# Reshaping a minibinder against cytochrome c-550 PedF

The starting design was a helical minibinder of 85 residues, modelled against cytochrome c-550 PedF from Pseudomonadota. All structures and outcomes here come from computation, with no affinities measured.

Target sequence: MKIARPLIAALALALAGSAFAHGDMAPQAVDTHTLPQLGDKPLDDNPYSPTGSKASANGEAVRIGSSAYNANCARCHGLEAKSGGIAPDLRKLNADCGDAKKPDKACMAEMDQYFLATVMQGRTRDGRVYMPPFKEIFTQEAIWAIRSYVDTKKPD

Starting binder: SEERRRKLLQLGEELEQLHAVRQSPLARDPDVRELLDIAEREIREDLKEYLAPDDPDIDELIDILVKFLPAMYEYFVRANFPDVL

Modelled complex:
């Protein structure tokens, strides 16, 4: 008996014209004009990190990254990167890089490259897309901003 | 096929309706939450039937479709099943 679906449709109609009926968003470009511009060639590590070549921009990168993350990533990876189990817990990206206060720099650079490639190319398994590619939507400045935000989130 | 296309588009609309009610104050009512859970389960069954009923790994893709709103729904459907929409 499929009585629930017509009832949900009726409830949704009663919500018409309400802000609560709104919520679907296409993937969104990210405005990064306030960050140091990096050009088109992908960098090997996050320039906006606290130890990166553009570390003075870290605060602004985290701000932009937070907004971009919430608009594009949080629906699967969870608010504050606290995954509900659908997608990987992004707070754990650096887990194998040693002490969170003094992480191994080479390991962090590897995770930076992994993050950039994964966001640009998406994830596919057995011919199926499980994470969309963002290379046509995000510049590398945007991806490094999101990486900077995610790096502020510590597992439990 | 035309029927498959129409059904998949209808399912996308139903997911939008489901999401709108979940995000509303109506979802504070336990009876509404139960209706939402039942509707979601039925929509998942139809998604499986019209996408790939014989694929044991389809449930992971269905989880993705259910969590994304209509704009991302069509993106994931087209990315995984070219020419169905």
């Amino acid at each position: 008996m499929k009585i629930a679906r017509p009832l949900i449709a009726a409830l949704a109609l009663a919500l018409a014209g309400s802000a609560f009926a709104h919520g679907d968003m296409a993937p969104q470009a990210v405005d990064t004009h306030t960050l140091p511009q990096l050009g088109d060639k992908p960098l090997d590590d996050n320039p906006y990190s606290p130890t990166g070549s553009k570390a003075s921009a870290n605060g602004e990168a985290v701000r932009i990254g937070s907004s971009a993350y919430n608009a594009n990533c949080a629906r699967c990876h969870g608010l504050e990167a606290k995954s509900g189990g659908i997608a990987p817990d992004l707070r754990k990206l650096n887990a194998d890089c040693g002490d969170a206060k003094k992480p191994d720099k080479a390991c962090m650079a590897e995770m930076d490259q992994y993050f950039l490639a994964t966001v640009m190319q998406g994830r596919t398994r057995d011919g199926r897309v499980y994470m969309p590619p963002f290379k046509e939507i995000f510049t590398q400045e945007a991806i490094w901003a999101i990486r900077s935000y995610v790096d502020t989130k510590k597992p439990d | 096929s035309e029927e498959r296309r129409r059904k998949l588009l209808q399912l996308g609309e139903e997911l939008e309706q489901l999401h709108a009610v979940r995000q509303s104050p109506l979802a504070r009512d336990p009876d509404v939450r139960e209706l939402l859970d039942i509707a979601e389960r039925e929509i998942r069954e139809d998604l499986k039937e019209y996408l790939a009923p014989d694929d044991p790994d389809i449930d992971e893709l269905i989880d993705i479709l259910v969590k994304f709103l209509p704009a991302m729904y069509e993106y994931f459907v087209r990315a995984n099943f070219p020419d169905v929409l």

The binder's first two helices lay against the target's N-terminal helix, where binder E14 and D46 formed salt bridges with target R5. Its third and fourth helices and the loop between them covered a second patch, including target R75, I86 and R128 to P133. Mutations always refer to the binder, and each candidate was built from, and compared with, the best design so far.

## L11H/E42R/D46E/L69I

Binder L11, E42 and D46 respectively grazed, packed against and paired with target R5, while L69 brushed target D24 and M25. Computed binding was essentially unchanged, and the starting design stayed.

The binder shifted, and I69 met target N72. Positions 11, 42 and 46 had no lasting contacts, and binder E14 lost its salt bridge. A new one between binder E16 and target R75 may have compensated.

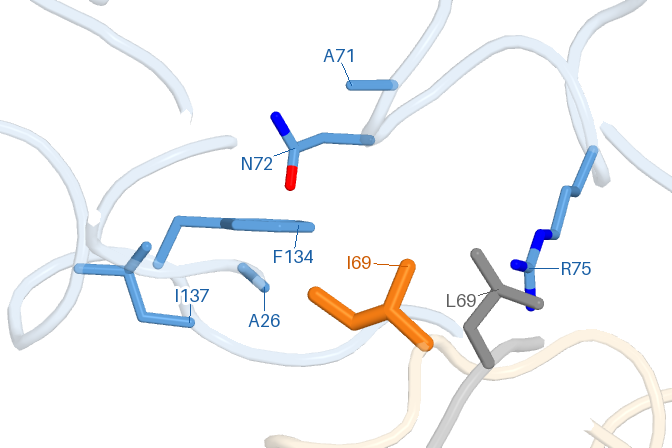
L69I near target N72 and R75, with the old binder overlaid on the new pose: old side chain gray, new orange, target residues blue. Here and below, any dashes link polar atoms that lie close in one sampled model; the text follows the consensus of the predictions, so the two can differ.

## E14F/Q17R/E42N/I64Q

Binder E14 and E42 contacted target R5, Q17 lay against target A9 and A12, and I64 rested on target Y130. This candidate came out behind in the prediction and had no reliable placement. Removing two acids near an arginine while adding a positive charge may have hurt.

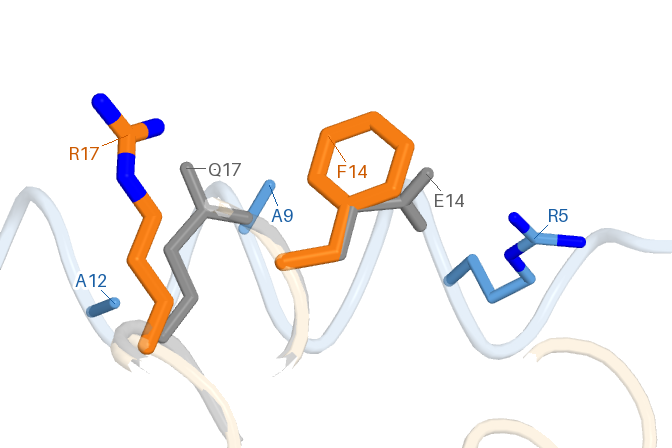
Q17R and E14F overlaid on the earlier pose, beside target R5, A9 and A12.

## E14Y/I64F/K67E/L69R

Binder E14 paired with target R5, I64 and K67 packed against target Y130 and I86, and L69 grazed target D24 and M25. The modelled interaction got weaker, leaving the binding position uncertain. With both patches altered, no single mutation can be blamed.

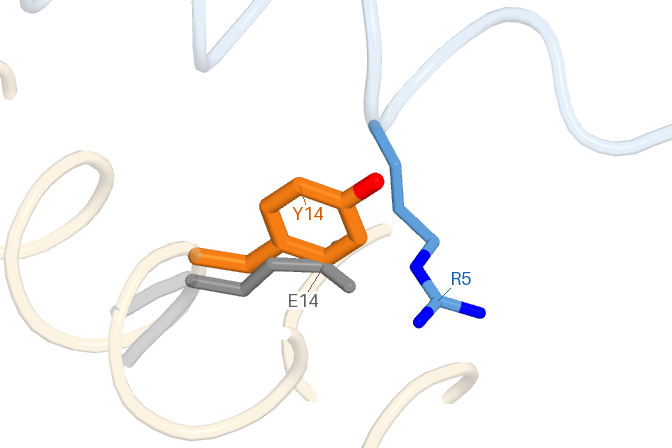
E14Y overlaid on the earlier pose, beside target R5.

## A39L/E42L/I43F/I64V

Binder A39, E42 and I43 surrounded target R5, with A39 also touching target A4; I64 met target Y130. Together, the mutations were predicted to destabilize the complex, and no dependable arrangement emerged. Larger side chains at 39 and 43 may have crowded the target helix.

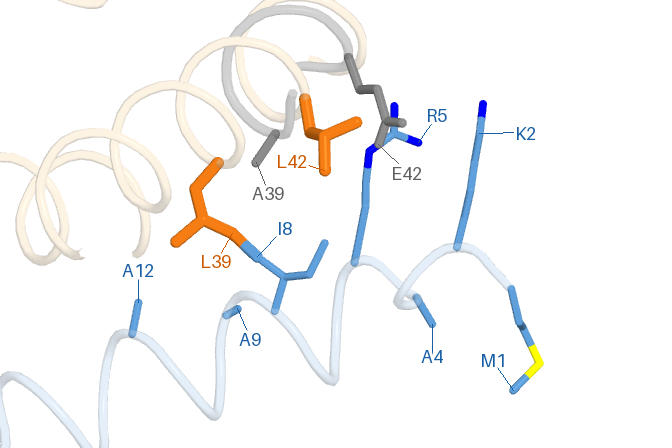
A39L and E42L with target residues including A4, R5 and I8.

## E14F/I43A

Both original residues contacted target R5, E14 through charge and I43 through packing. Computed binding went down, and the model could not place the binder with confidence. The arginine plausibly lost both a charge partner and a supporting surface.

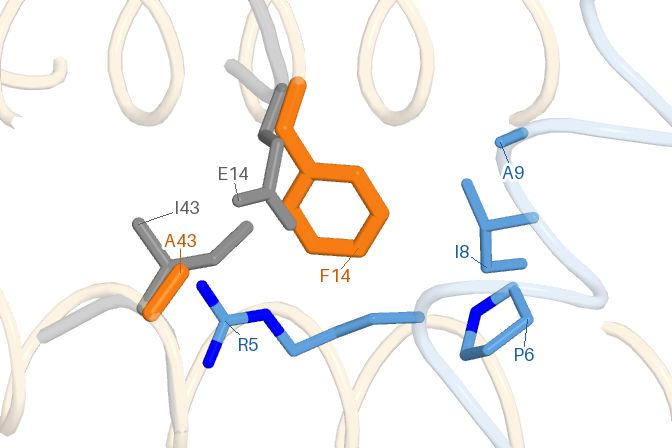
E14F and I43A overlaid on the earlier pose, near target R5, P6, I8 and A9.

## L36W/N80L

Binder L36 touched target I8, while N80 lay against target R128 and V129 and hydrogen-bonded to the latter's backbone. The pair was predicted to diminish binding, and its pose was unresolved. Leucine's side chain cannot make that bond, though tryptophan's bulk could equally have been responsible.

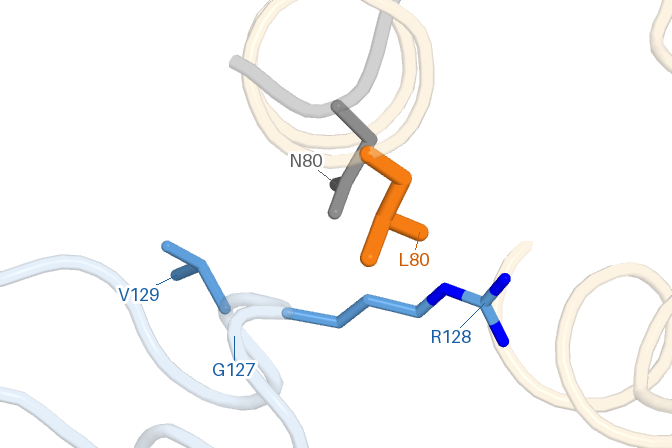
N80L beside target G127, R128 and V129.

## D57E/F68L

Binder D57 sat near the like-charged target D126, and F68 rested against target R75 and C76. This candidate came out far ahead in the prediction and became the best design so far.

E57 formed a salt bridge with target R128 and a hydrogen bond with Y130, while L68 packed against target P132. Glutamate's extra reach apparently exchanged repulsion for attraction, and leucine may have fitted the loop better. Their contributions cannot be separated.

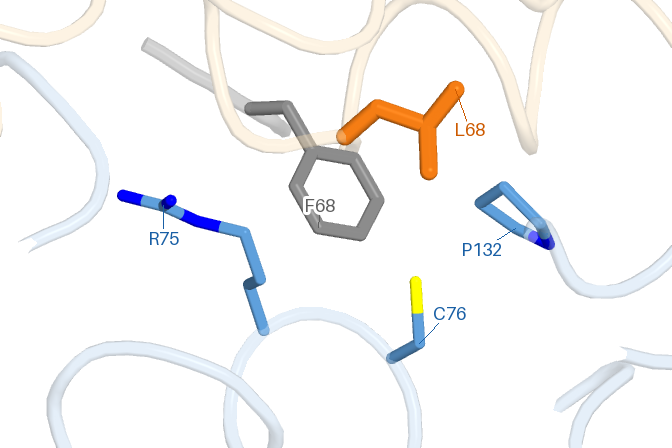
F68L among target R75, C76 and P132.

## I64W/A79M

Binder I64 now touched target I86 and Y130, and A79 only skimmed target V129. The modelled interaction weakened, so the pair was dropped.

W64 kept the same partners, and M79 reached target V129 and P133. However, the binder shifted, bringing its E60 near target D126, another acid. The added bulk may have displaced an already snug fit.

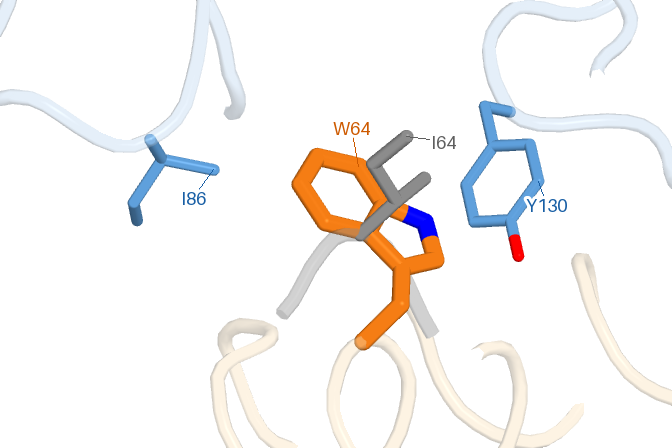
I64W beside target I86 and Y130.

## Q17N/L26Y/L61M/A71Y

Binder Q17 contacted target A9 and A12, L26 met target L11 and L15, L61 lay against target R128 and Y130, and A71 scarcely reached target P27. The combination was predicted to boost binding, and all four mutations were carried forward.

Y71 packed against target P27, F134 and I137 and hydrogen-bonded to N72. Binder N17 retained target A12, M61 retained Y130, and Y26 kept both leucines. Filling unused space with tyrosine at 71 is an appealing explanation, although that mutation was not tested alone.

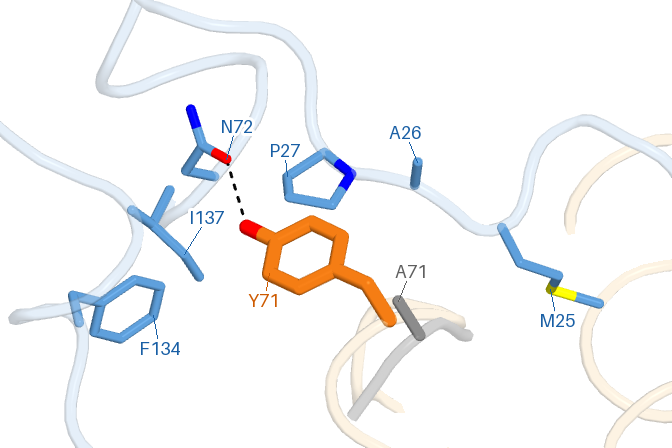
A71Y with target residues including P27, N72, F134 and I137.

## L11V/M72S

Binder L11 grazed target R5, and M72 packed against target P132 and F134. Computed binding held about level, and neither mutation was kept.

V11 remained peripheral, while S72 touched only target P132. Binder Y71 lost its hydrogen bond, but small packing gains elsewhere may have offset the losses.

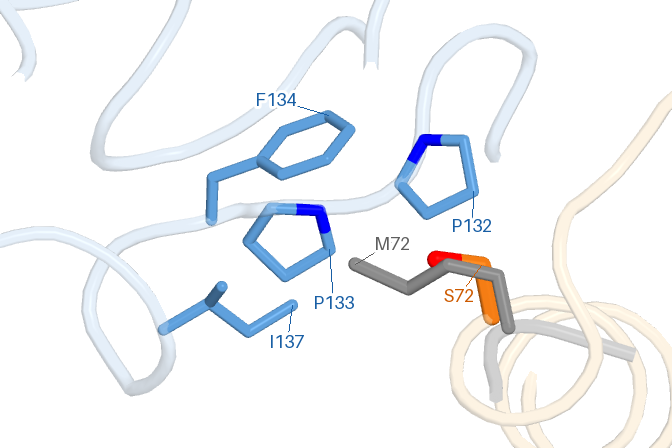
M72S near target P132, P133, F134 and I137.

## L68E

Binder L68 packed against target P132 and made a backbone hydrogen bond with target R75. Computed binding fell sharply, and no trustworthy pose remained, so leucine stayed. Despite the nearby arginine, this site seems to need a hydrophobic side chain, probably because a tucked-in carboxylate must give up its surrounding water.

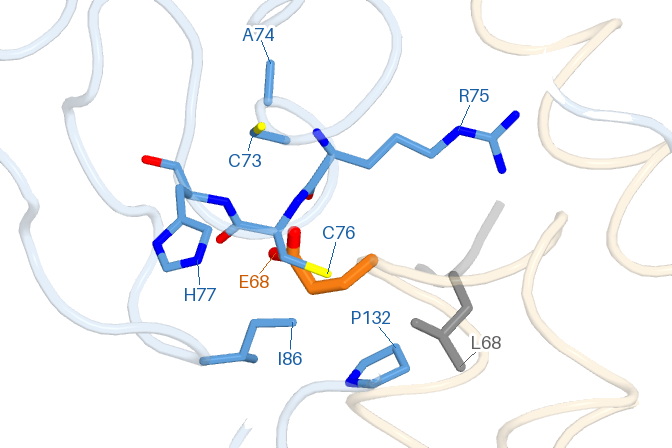
L68E overlaid on the earlier pose, among target residues including R75, C76, I86 and P132.

## L69P

Binder L69, in the loop before the fourth helix, touched target N72 and R75. Proline was predicted to stabilize the complex and joined the best design so far.

P69 touched only target N72, while neighbouring binder K67 gained packing and a backbone hydrogen bond with target R75. The salt bridges from binder E16 and E60 disappeared. Proline restricts backbone motion, so it may have held the loop in a favorable shape.

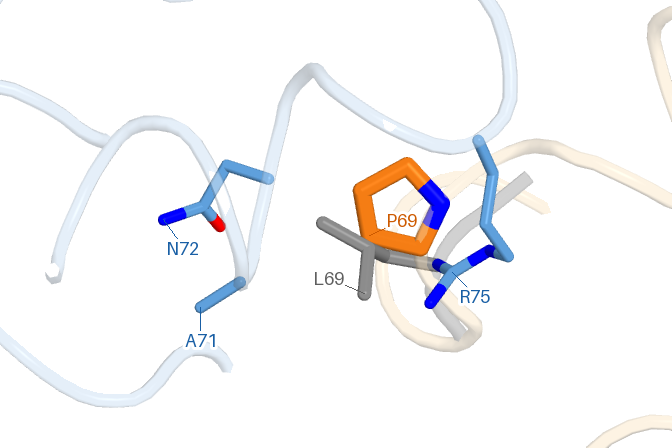
L69P beside target A71, N72 and R75.

## E14W/Y71N

Binder E14 paired with target R5, while Y71 contacted target A26, P27, F134 and I137 and hydrogen-bonded to N72. The candidate came out behind in the prediction and was set aside.

The binder moved, W14 settled against target A10, and N71 only brushed target P27 and I137. Losing the salt bridge, the aromatic packing or both could explain the decline.

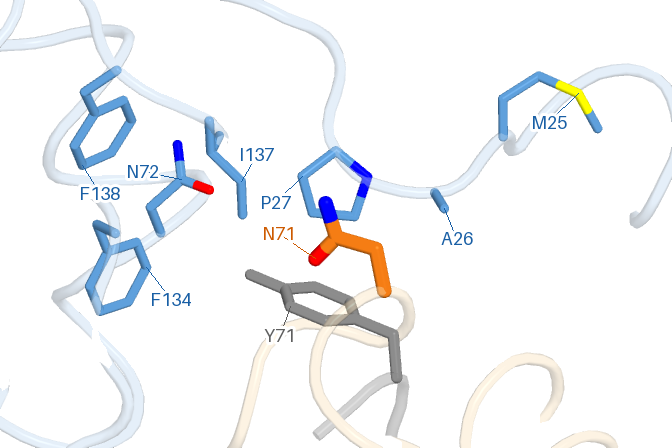
Y71N with target residues including P27, N72, F134 and I137.

## D46E

Binder D46 formed a salt bridge with target R5. The modelled interaction was about as strong after the swap, and aspartate stayed. E46 kept the bridge, suggesting that the flexible arginine can accommodate either acid.

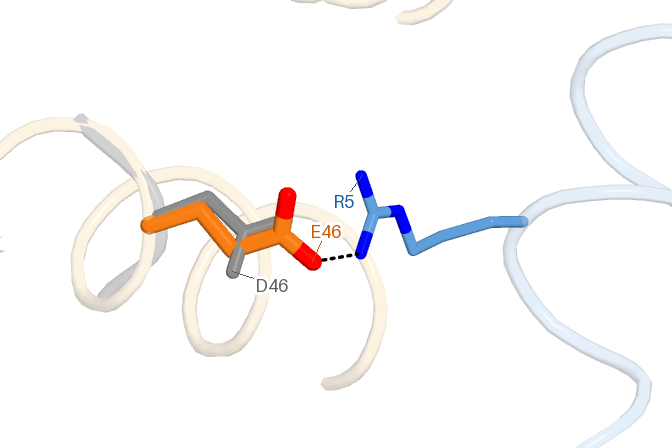
D46E beside target R5.

## E57Y/K67R

Binder E57 paired with target R128 and hydrogen-bonded to Y130. Binder K67 packed against target R75 and I86, with a backbone hydrogen bond to R75. Predicted binding hardly moved, and the pair was not adopted.

Y57 merely packed against target R128, while R67 kept lysine's contacts and added target C76. Either the changes balanced, or the salt bridge at 57 was dispensable.

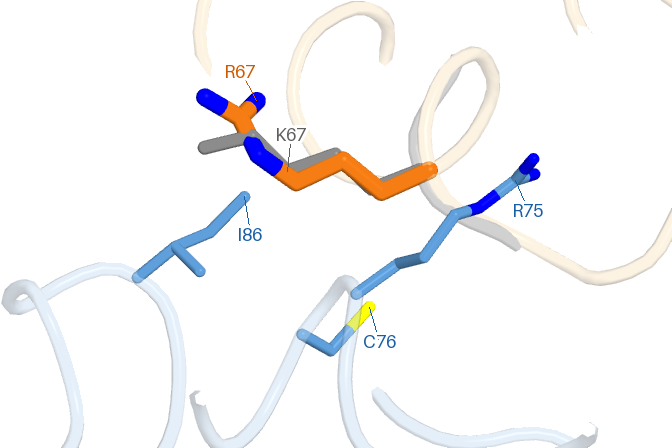
K67R beside target R75, C76 and I86.

## The resulting design

The best design overall carried Q17N/L26Y/D57E/L61M/F68L/L69P/A71Y. It came out far ahead of the start in the prediction, with a confidently modelled interface.

Final binder: SEERRRKLLQLGEELENLHAVRQSPYARDPDVRELLDIAEREIREDLKEYLAPDDPEIDEMIDILVKLPPYMYEYFVRANFPDVL

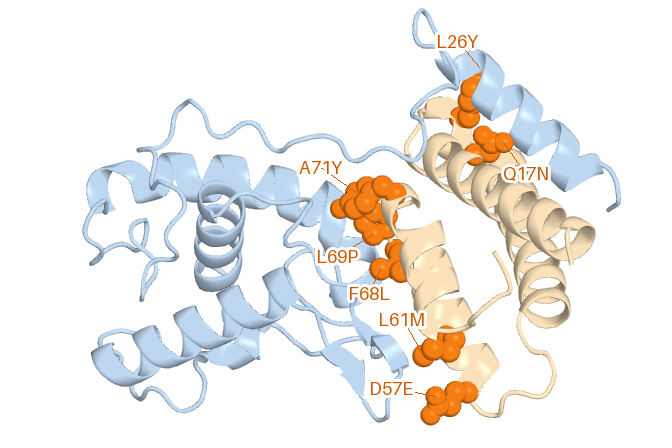
The final complex, with the target pale blue, the binder pale orange and side chains that differ from the start as orange spheres.

## What this target wants

Along the target's N-terminal helix, the predictions favor nonpolar packing from binder V21, Y26, L35, L36, A39 and I43, with acids at 14 and 46 facing target R5. Either acid served at 46. Every candidate with an aromatic at 14 lost predicted binding, though always alongside other mutations.

At the second patch, the clearest predicted preferences are leucine over glutamate at binder 68, against target P132, and proline over leucine at 69. Evidence from combined mutations also favors tyrosine at 71 against target P27, F134 and I137, isoleucine at 64 against target I86 and Y130, and asparagine at 80 to bond with the target backbone. At 57, glutamate reached target R128, although tyrosine was tolerated alongside K67R.

The predictions argue against charge at binder 68 and, less firmly, against extra bulk at already packed positions such as 36, 39, 43 and 64, or acids placed close to target D126.